# Fitting a nanobody to a 4-fold beta flower domain-containing protein

How does a binder grip a surface that mixes oil and charge? This site on a 4-fold beta flower domain-containing protein sets greasy strand residues beside acidic loops. Covering the former releases water, while burying the latter is costly without polar partners.

Target sequence: MSFTFYSKIGSPIAYTEDACHIFLFTGKPVAYIDEDSIYNYNGKHLGFFEDGWIEDHDGFYLFFTKTATGGPDRAIQDIGPVKSEKSKIPDKNTKEPKPKKTENKETWSDLKWQQFFV

Starting nanobody: QVQLVESGGGLVQAGGSLRLSCAASGITFSRFSLAWYRQDPGKQRALVARISSYGMTDYDDSVKGRFTISRDNAKNTVHLQMNSLKPEDTAVYYCNADSKPFRLDYWGQGTQVTVSS

Predicted complex (target, then binder):
Amino acid sequence: MSFTFYSKIGSPIAYTEDACHIFLFTGKPVAYIDEDSIYNYNGKHLGFFEDGWIEDHDGFYLFFTKTATGGPDRAIQDIGPVKSEKSKIPDKNTKEPKPKKTENKETWSDLKWQQFFV
Amino acid sequence: QVQLVESGGGLVQAGGSLRLSCAASGITFSRFSLAWYRQDPGKQRALVARISSYGMTDYDDSVKGRFTISRDNAKNTVHLQMNSLKPEDTAVYYCNADSKPFRLDYWGQGTQVTVSS
Repeated sequence: MSFTFYSKIGSPIAYTEDACHIFLFTGKPVAYIDEDSIYNYNGKHLGFFEDGWIEDHDGFYLFFTKTATGGPDRAIQDIGPVKSEKSKIPDKNTKEPKPKKTENKETWSDLKWQQFFV
Repeated sequence: QVQLVESGGGLVQAGGSLRLSCAASGITFSRFSLAWYRQDPGKQRALVARISSYGMTDYDDSVKGRFTISRDNAKNTVHLQMNSLKPEDTAVYYCNADSKPFRLDYWGQGTQVTVSS
């Protein structure tokens, strides 16, 4: 099963096919999902994933999925590029402690996706 | 197409045991929270046991120490071992797979468990 993560303007940025590993459309693995949390492979906590939304640490939305509800208005989802061949998934380093989740702001983040997927 | 199929229900005498199984097709259980619910006639489904994607379990107080939920991600199955069964355990039991981040919620068709005195 496949989910695409769309930016504020409806651009397809990344996707998952196993509900775990997140790939850019270039095939680069950039993160993985662990319950309500998003980590990179160096073990850094990047943000939260709830109710179809990916949030930054300040509670602002970066991405939505096809199942997202509520939140700010979402742009029409653009047709994405063809998925390039996936690169090898790195080994996972030890995760940092999960930060305390603060209140959701229900509005868009000012972060660009390149700033989120580090 | 996602399908959850329960098996292992039936008629058993009080004090006996049953093992319920649920197999999935169309999804991979490994990233889902899995659960067993029961339903009595005219009532809403009630949680019996839950197991998270990382193996943390939670049980209704009425079944603690008697029931054990387990998952086998390699076989794409979830199980409920039901020991020391009582007549009040009689119900239809449903398998559930849930992913709150993705807002996915899948249910099986249910299996009857009947415990006679």

Numbering runs sequentially along each chain rather than following an antibody scheme, and swaps are always in the nanobody, whose binding loops are CDR1, CDR2 and CDR3. Nothing here is measured: structures are predicted, and outcomes reflect how a model rates each interface. Each variant is compared with the working design, the best so far.

## 1. Positions 53, 54 and 102

What happens with Ser53Thr and Tyr54Thr in CDR2, plus Phe102Glu in CDR3? Predicted affinity falls sharply, and the model cannot place the nanobody reliably. Phe102 had nestled among target Phe3, Thr16, Ala19, Ile33 and Phe49. A charge probably suits this greasy pocket poorly, though the CDR2 swaps beside target Glu35 may contribute.

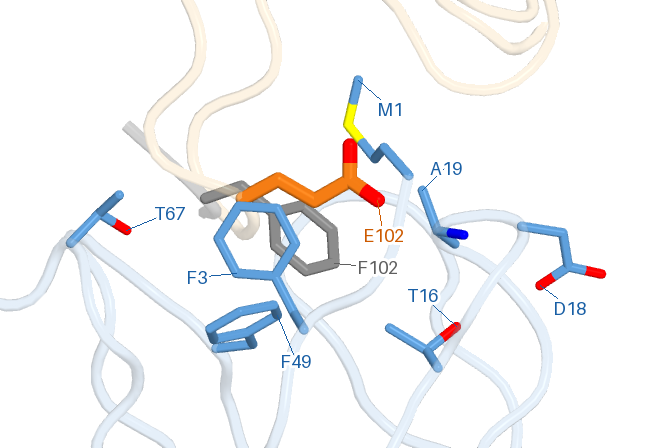
Phe102Glu, overlaid on the earlier pose near target Phe3 and Phe49, with the old side chain gray, the new one orange and the target blue. The close-ups each come from a single predicted structure, whose polar contacts are dashed; only those that persist from model to model count as bonds in the text.

## 2. Position 54

Does Tyr54Phe matter on its own? Predicted affinity holds level, and the swap is not kept. Either ring rests against target Glu35, so the tyrosine hydroxyl seems to add little here.

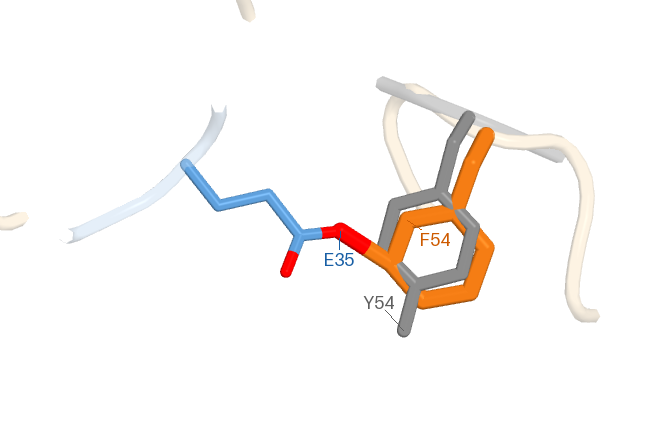
Tyr54Phe beside target Glu35.

## 3. Position 28

What does Thr28Pro do in CDR1? It is expected to enhance affinity greatly and enters the working design. Threonine had no lasting hold on the target, whereas proline lies against target Met1, Asp18 and Ala19. Its ring supplies nonpolar surface and may also steady the loop.

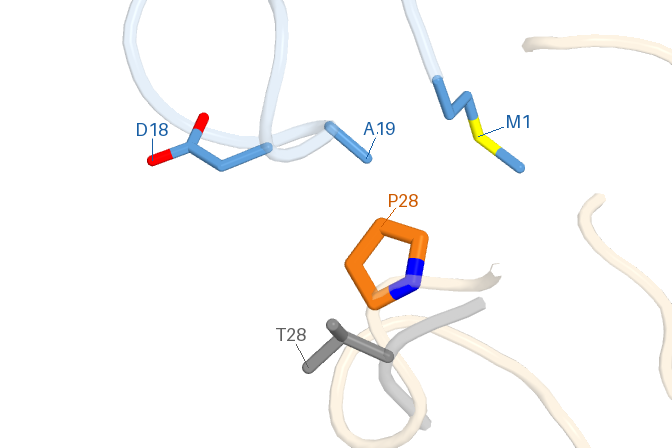
Thr28Pro with target Met1, Asp18 and Ala19.

## 4. Positions 31, 54 and 104

How do Arg31Pro, Tyr54Thr and Leu104Lys fare? They are strongly disfavored by the calculation, with no dependable pose. Arg31 had hydrogen-bonded to the backbone of target Ala19 and Ile33, Tyr54 to target Asp34, and Leu104 had covered target Met1 and Phe3. Proline cannot donate hydrogen bonds and lysine brings charge to an oily patch, but the causes cannot be separated.

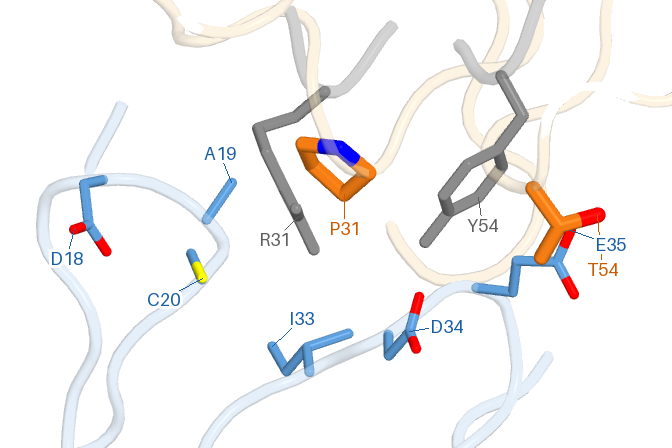
Arg31Pro and Tyr54Thr near target Ala19, Ile33, Asp34 and Glu35.

## 5. Positions 54 and 99

What about Tyr54Ser with Ser99Asn in CDR3? Predicted affinity rises, and both swaps carry forward. Ser54 hydrogen-bonds to target Glu35, replacing tyrosine's bond to target Asp34, while position 99 makes no regular contact either way. Phe102 gains target Phe5, and Pro28 loses target Ala19. A small hydroxyl plausibly suits the acidic loop, although Asn99 could help indirectly.

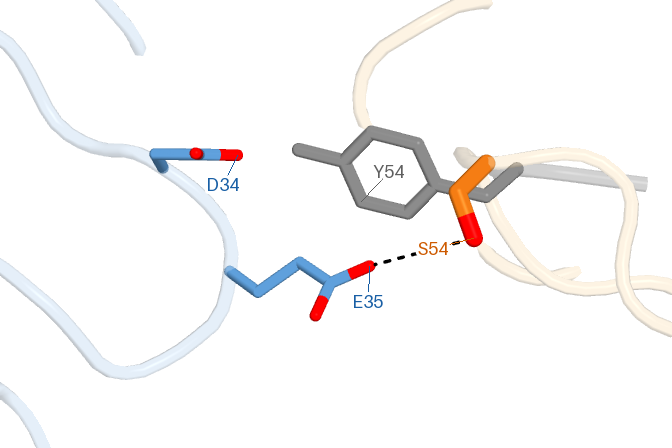
Tyr54Ser beside target Asp34 and Glu35.

## 6. Positions 26 and 102

How does the model take Gly26Phe in CDR1 with Phe102Trp? The pair is predicted to destabilize the complex considerably. Phe26 finds no steady partner. Tryptophan keeps the pocket contacts, reaches target Thr65 and bonds to the backbone of target Ala19, while Arg31 gains a salt bridge to target Asp18. However, Pro28, Ser54 and Tyr106 all lose contacts, suggesting that the added bulk shifts the fit.

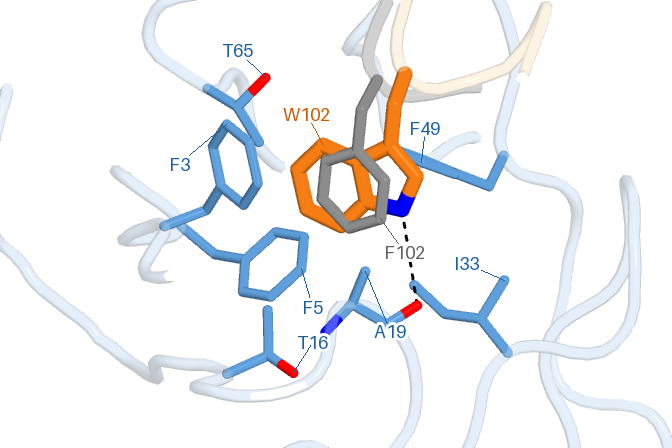
Phe102Trp among target Phe3, Phe5, Ile33, Phe49 and Thr65.

## 7. Positions 26, 54 and 102

Where do Gly26Ile, Ser54Asn and Phe102Tyr lead? The variant is far inferior by the score, and its placement is uncertain. It replaces a flexible glycine, alters the partner of target Glu35 and adds a hydroxyl to the pocket ring. Any of these could be responsible.

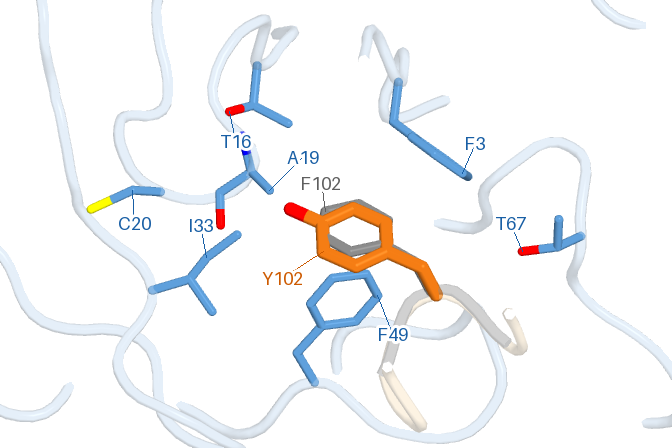
Phe102Tyr near target Phe3, Thr16, Ile33 and Phe49.

## 8. Position 34

Does Leu34Met in CDR1 make a difference? The calculation is essentially indifferent, so the working design stands. Neither side chain engages the target, and both are similarly sized and hydrophobic.

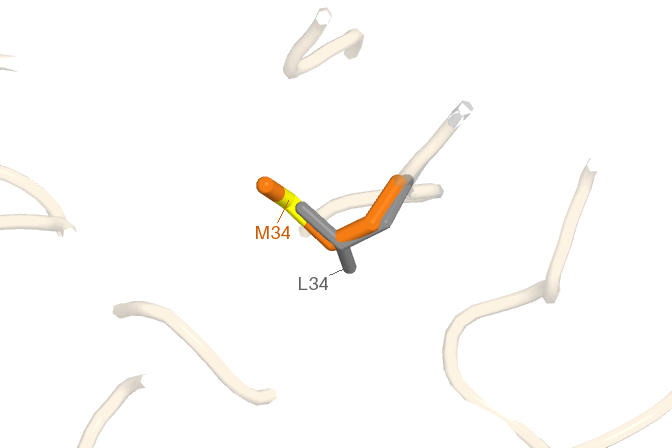
Leu34Met, with no target residue near enough to draw.

## 9. Positions 100 and 102

What follows from Lys100Glu and Phe102Tyr in CDR3? Predicted affinity drops steeply, and no convincing pose emerges. Lys100 had only grazed target Asp51, but glutamate there could be repelled. Tyrosine's hydroxyl may also be hard to bury in the pocket.

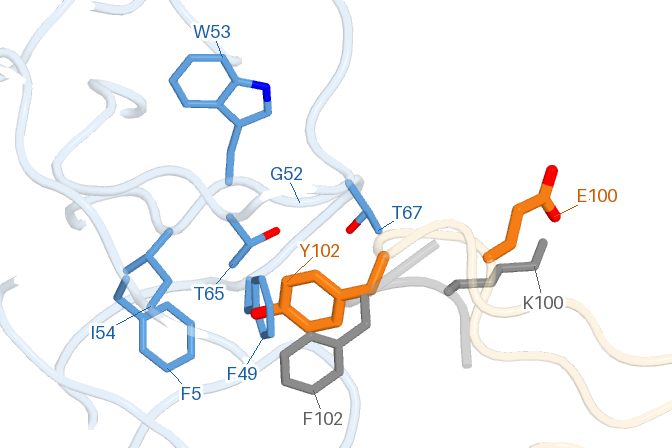
Lys100Glu and Phe102Tyr, overlaid on the earlier pose near target Phe5, Phe49 and Thr67.

## 10. Positions 31 and 104

What is the effect of Arg31Ile with Leu104Trp? They are expected to reduce affinity substantially. Ile31 merely brushes target Ala19, giving up arginine's hydrogen bonds and its contact with target Cys20. Trp104 keeps target Phe3 but trades target Met1 for Ala19, and Pro28, Phe102 and Tyr106 each lose a contact. Hydrophobicity apparently cannot substitute for shape.

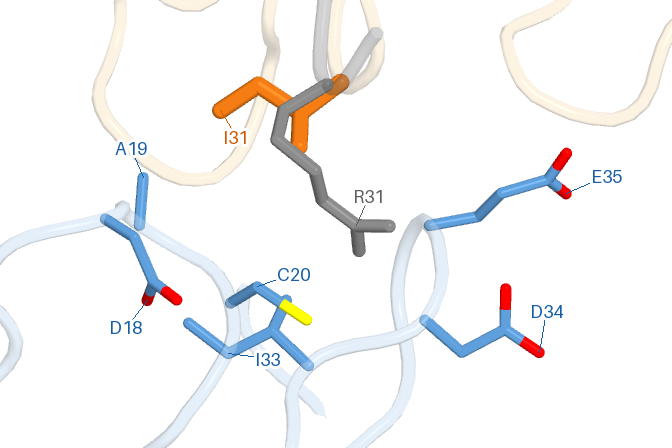
Arg31Ile near target Ala19, Cys20 and Ile33.

## 11. Positions 31 and 102

How do Arg31Trp and Phe102Tyr compare with the working design? The calculation heavily disfavors them and settles on no trustworthy arrangement. Tryptophan may crowd target Ala19 and Cys20. Phe102Tyr is the common thread with variants 7 and 9, which casts suspicion on its hydroxyl without isolating it.

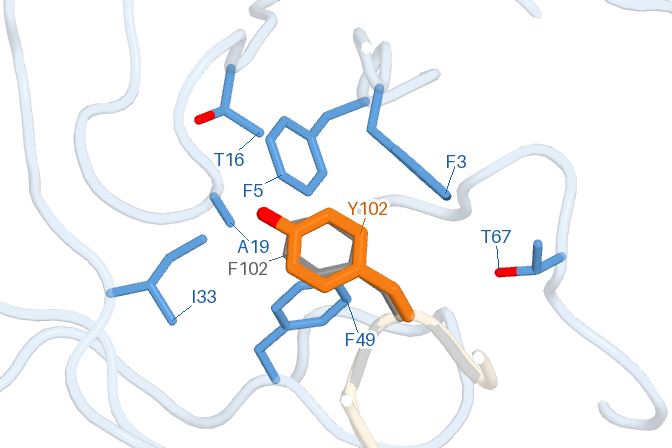
Phe102Tyr with target Phe3, Phe5, Ile33 and Phe49.

## 12. Positions 101 and 103

What do Pro101Val and Arg103His do in CDR3? Predicted affinity plunges, leaving the pose unresolved. Pro101 had leaned on target Phe49 and formed backbone hydrogen bonds with target Asp51 and Gly52. Arg103 had lain along target Asp51, Thr67 and Thr69, bonding to the Thr67 backbone. Valine is less constrained and histidine shorter and mostly neutral, so either could loosen this grip.

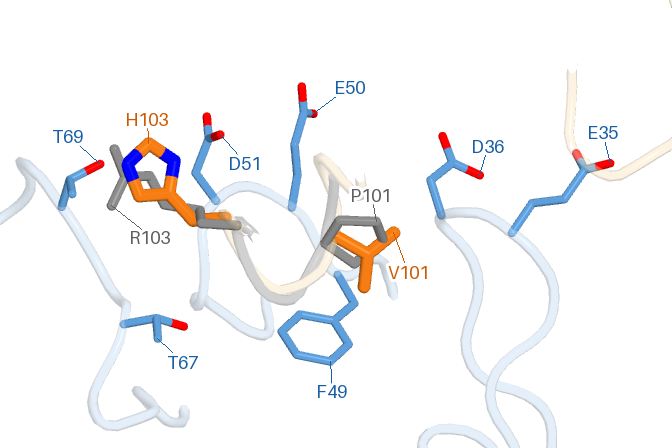
Pro101Val and Arg103His near target Phe49, Asp51, Thr67 and Thr69.

## 13. Positions 27, 32 and 101

What comes of Ile27Leu and Phe32Leu in CDR1, together with Pro101Val? This variant is much inferior by the score and lacks a credible pose. Ile27 had touched target Met1, while Phe32 had no stable target contact and may support the loop instead. Losing Pro101 is again a suspect, though not the only one.

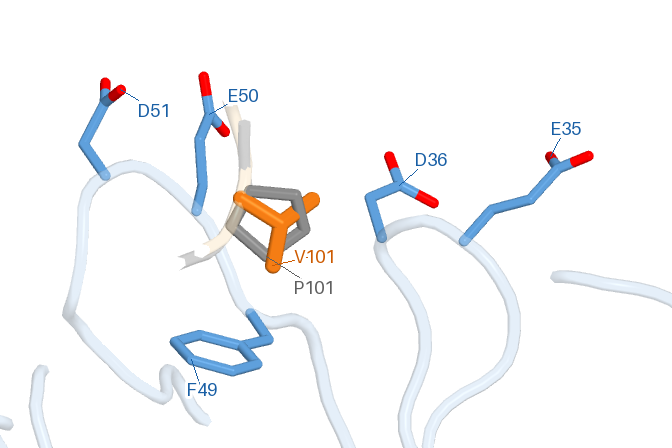
Pro101Val near target Phe49, Glu50 and Asp51.

## 14. Position 31

How does Arg31Tyr fare alone? Predicted affinity is about unchanged, and the swap is set aside. Tyrosine gives up the hydrogen bonds to the target backbone but rests on target Asp18 and Cys20, while Phe102 gains target Thr65. Packing seems able to compensate here, with no need for positive charge.

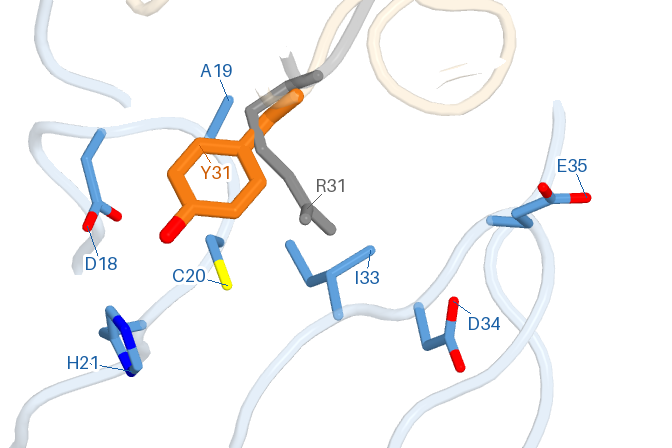
Arg31Tyr beside target Asp18, Ala19 and Cys20.

## 15. Position 101

And Pro101Ile by itself? It is predicted to destabilize the complex severely. Isoleucine preserves proline's contacts and even adds target Glu35. Yet Ser54 loses its bond to that glutamate, Phe102 loses target Phe5, and Tyr106 loses target Met1. Proline's compact, rigid ring probably helps keep the surrounding residues seated.

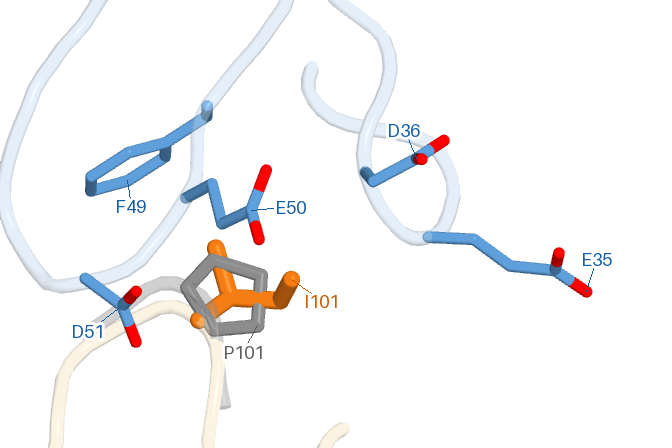
Pro101Ile near target Glu35, Phe49 and Asp51.

## 16. Positions 31, 34 and 56

What results from Arg31Met, Leu34Met and the CDR2 swap Met56Ile? The calculation favors them, and all three join the working design. Met31 replaces arginine's hydrogen bonds with packing against target Ile33, keeping target Ala19 and Cys20, while Phe102 gains target Thr65. Flexible, nonpolar methionine plausibly suits this patch. Met34 and Ile56 stay clear of the target, and Leu34Met alone was neutral, but credit remains shared.

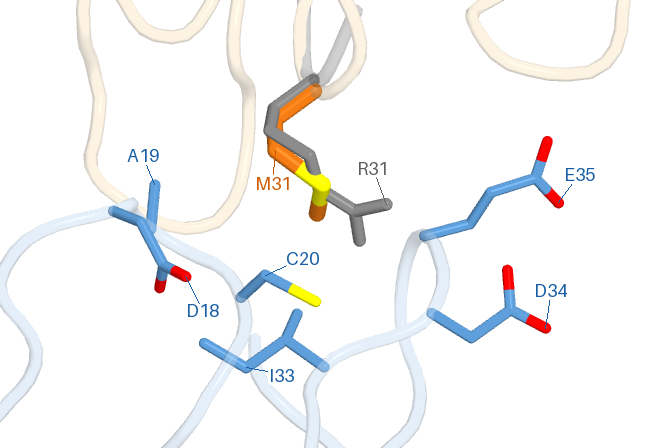
Arg31Met with target Ala19, Cys20 and Ile33.

## 17. Position 102

What does Phe102Trp do on its own? Predicted affinity falls. Tryptophan retains the pocket contacts and adds a hydrogen bond to the backbone of target Ala19, but Ser54 loses target Glu35, as in variant 6. The larger ring may gain locally while displacing another loop.

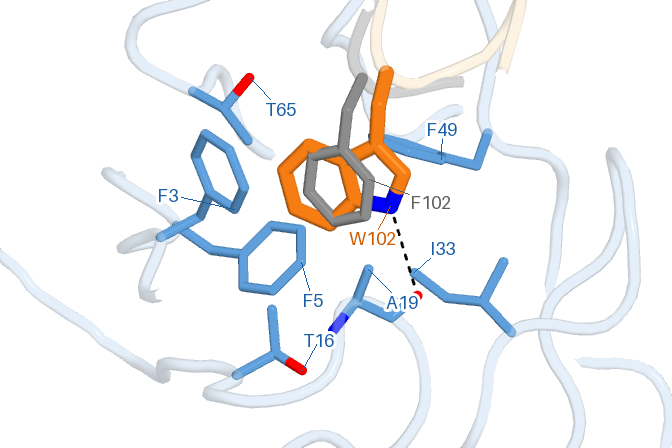
Phe102Trp among target Phe3, Phe5, Ala19 and Phe49.

## 18. Position 102

How about Phe102Thr? It is expected to reduce affinity drastically, and the model finds no reliable fit. Threonine is probably too short and polar to span the pocket between target Phe3, Ile33 and Phe49.

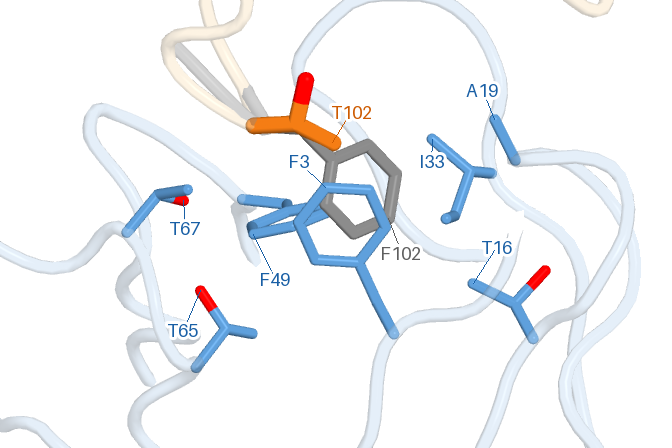
Phe102Thr near target Phe3, Ile33 and Phe49.

## 19. Positions 26 and 102

What happens with Gly26Arg and Phe102Arg? The pair is strongly disfavored by the calculation, with no well-defined pose. Gly26 had only skimmed target Met1. Despite the nearby acids, Arg102 would likely bury charge among nonpolar groups, though Arg26 may share the blame.

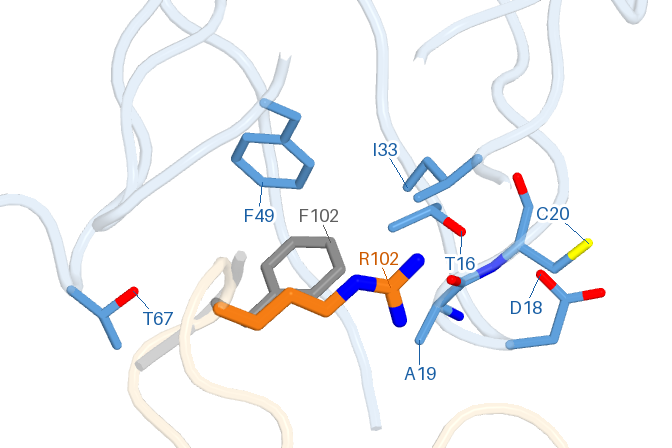
Phe102Arg, overlaid on the earlier pose near target Ala19, Ile33 and Phe49.

## The resulting design

The best design overall is variant 16, carrying Thr28Pro, Arg31Met, Leu34Met, Tyr54Ser, Met56Ile and Ser99Asn. Its interface is confidently modelled, and its predicted affinity is far above that of the start.

Final nanobody: QVQLVESGGGLVQAGGSLRLSCAASGIPFSMFSMAWYRQDPGKQRALVARISSSGITDYDDSVKGRFTISRDNAKNTVHLQMNSLKPEDTAVYYCNADNKPFRLDYWGQGTQVTVSS

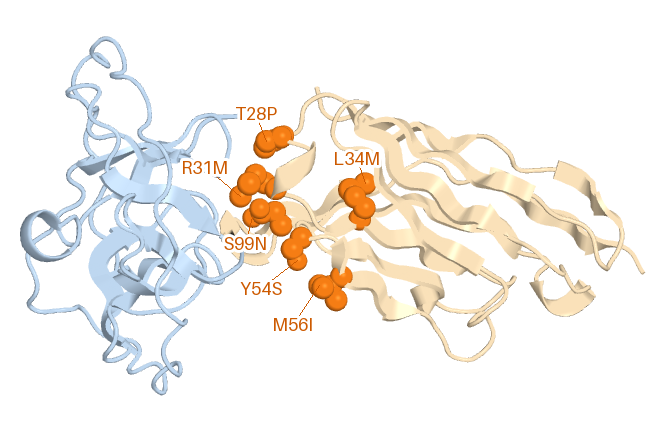
The final complex, with the target pale blue, the nanobody pale orange and side chains that differ from the start as orange spheres.

## What this target wants

The predictions favor a CDR3 anchor built on Phe102, filling the pocket lined by target Phe3, Phe5, Thr16, Ala19, Ile33, Phe49 and Thr65. Rigid Pro101 sits beside it, pairing with the backbone of target Asp51 and Gly52. Arg103 reaches target Asp51, Thr67 and Thr69, and Leu104 covers target Met1 and Phe3, though neither was varied alone.

Around that anchor, the calculation prefers proline at 28, against target Met1 and Asp18, the clearest single gain. Nonpolar Met31 near target Cys20 and Ile33, and small, polar Ser54 at target Glu35, also appear suitable, although both arrived with other swaps.

The predictions argue against a smaller, larger or charged residue at 102, against branched replacements for Pro101 and, less certainly, against replacing Gly26. They also warn against an extra contact that costs the fit elsewhere.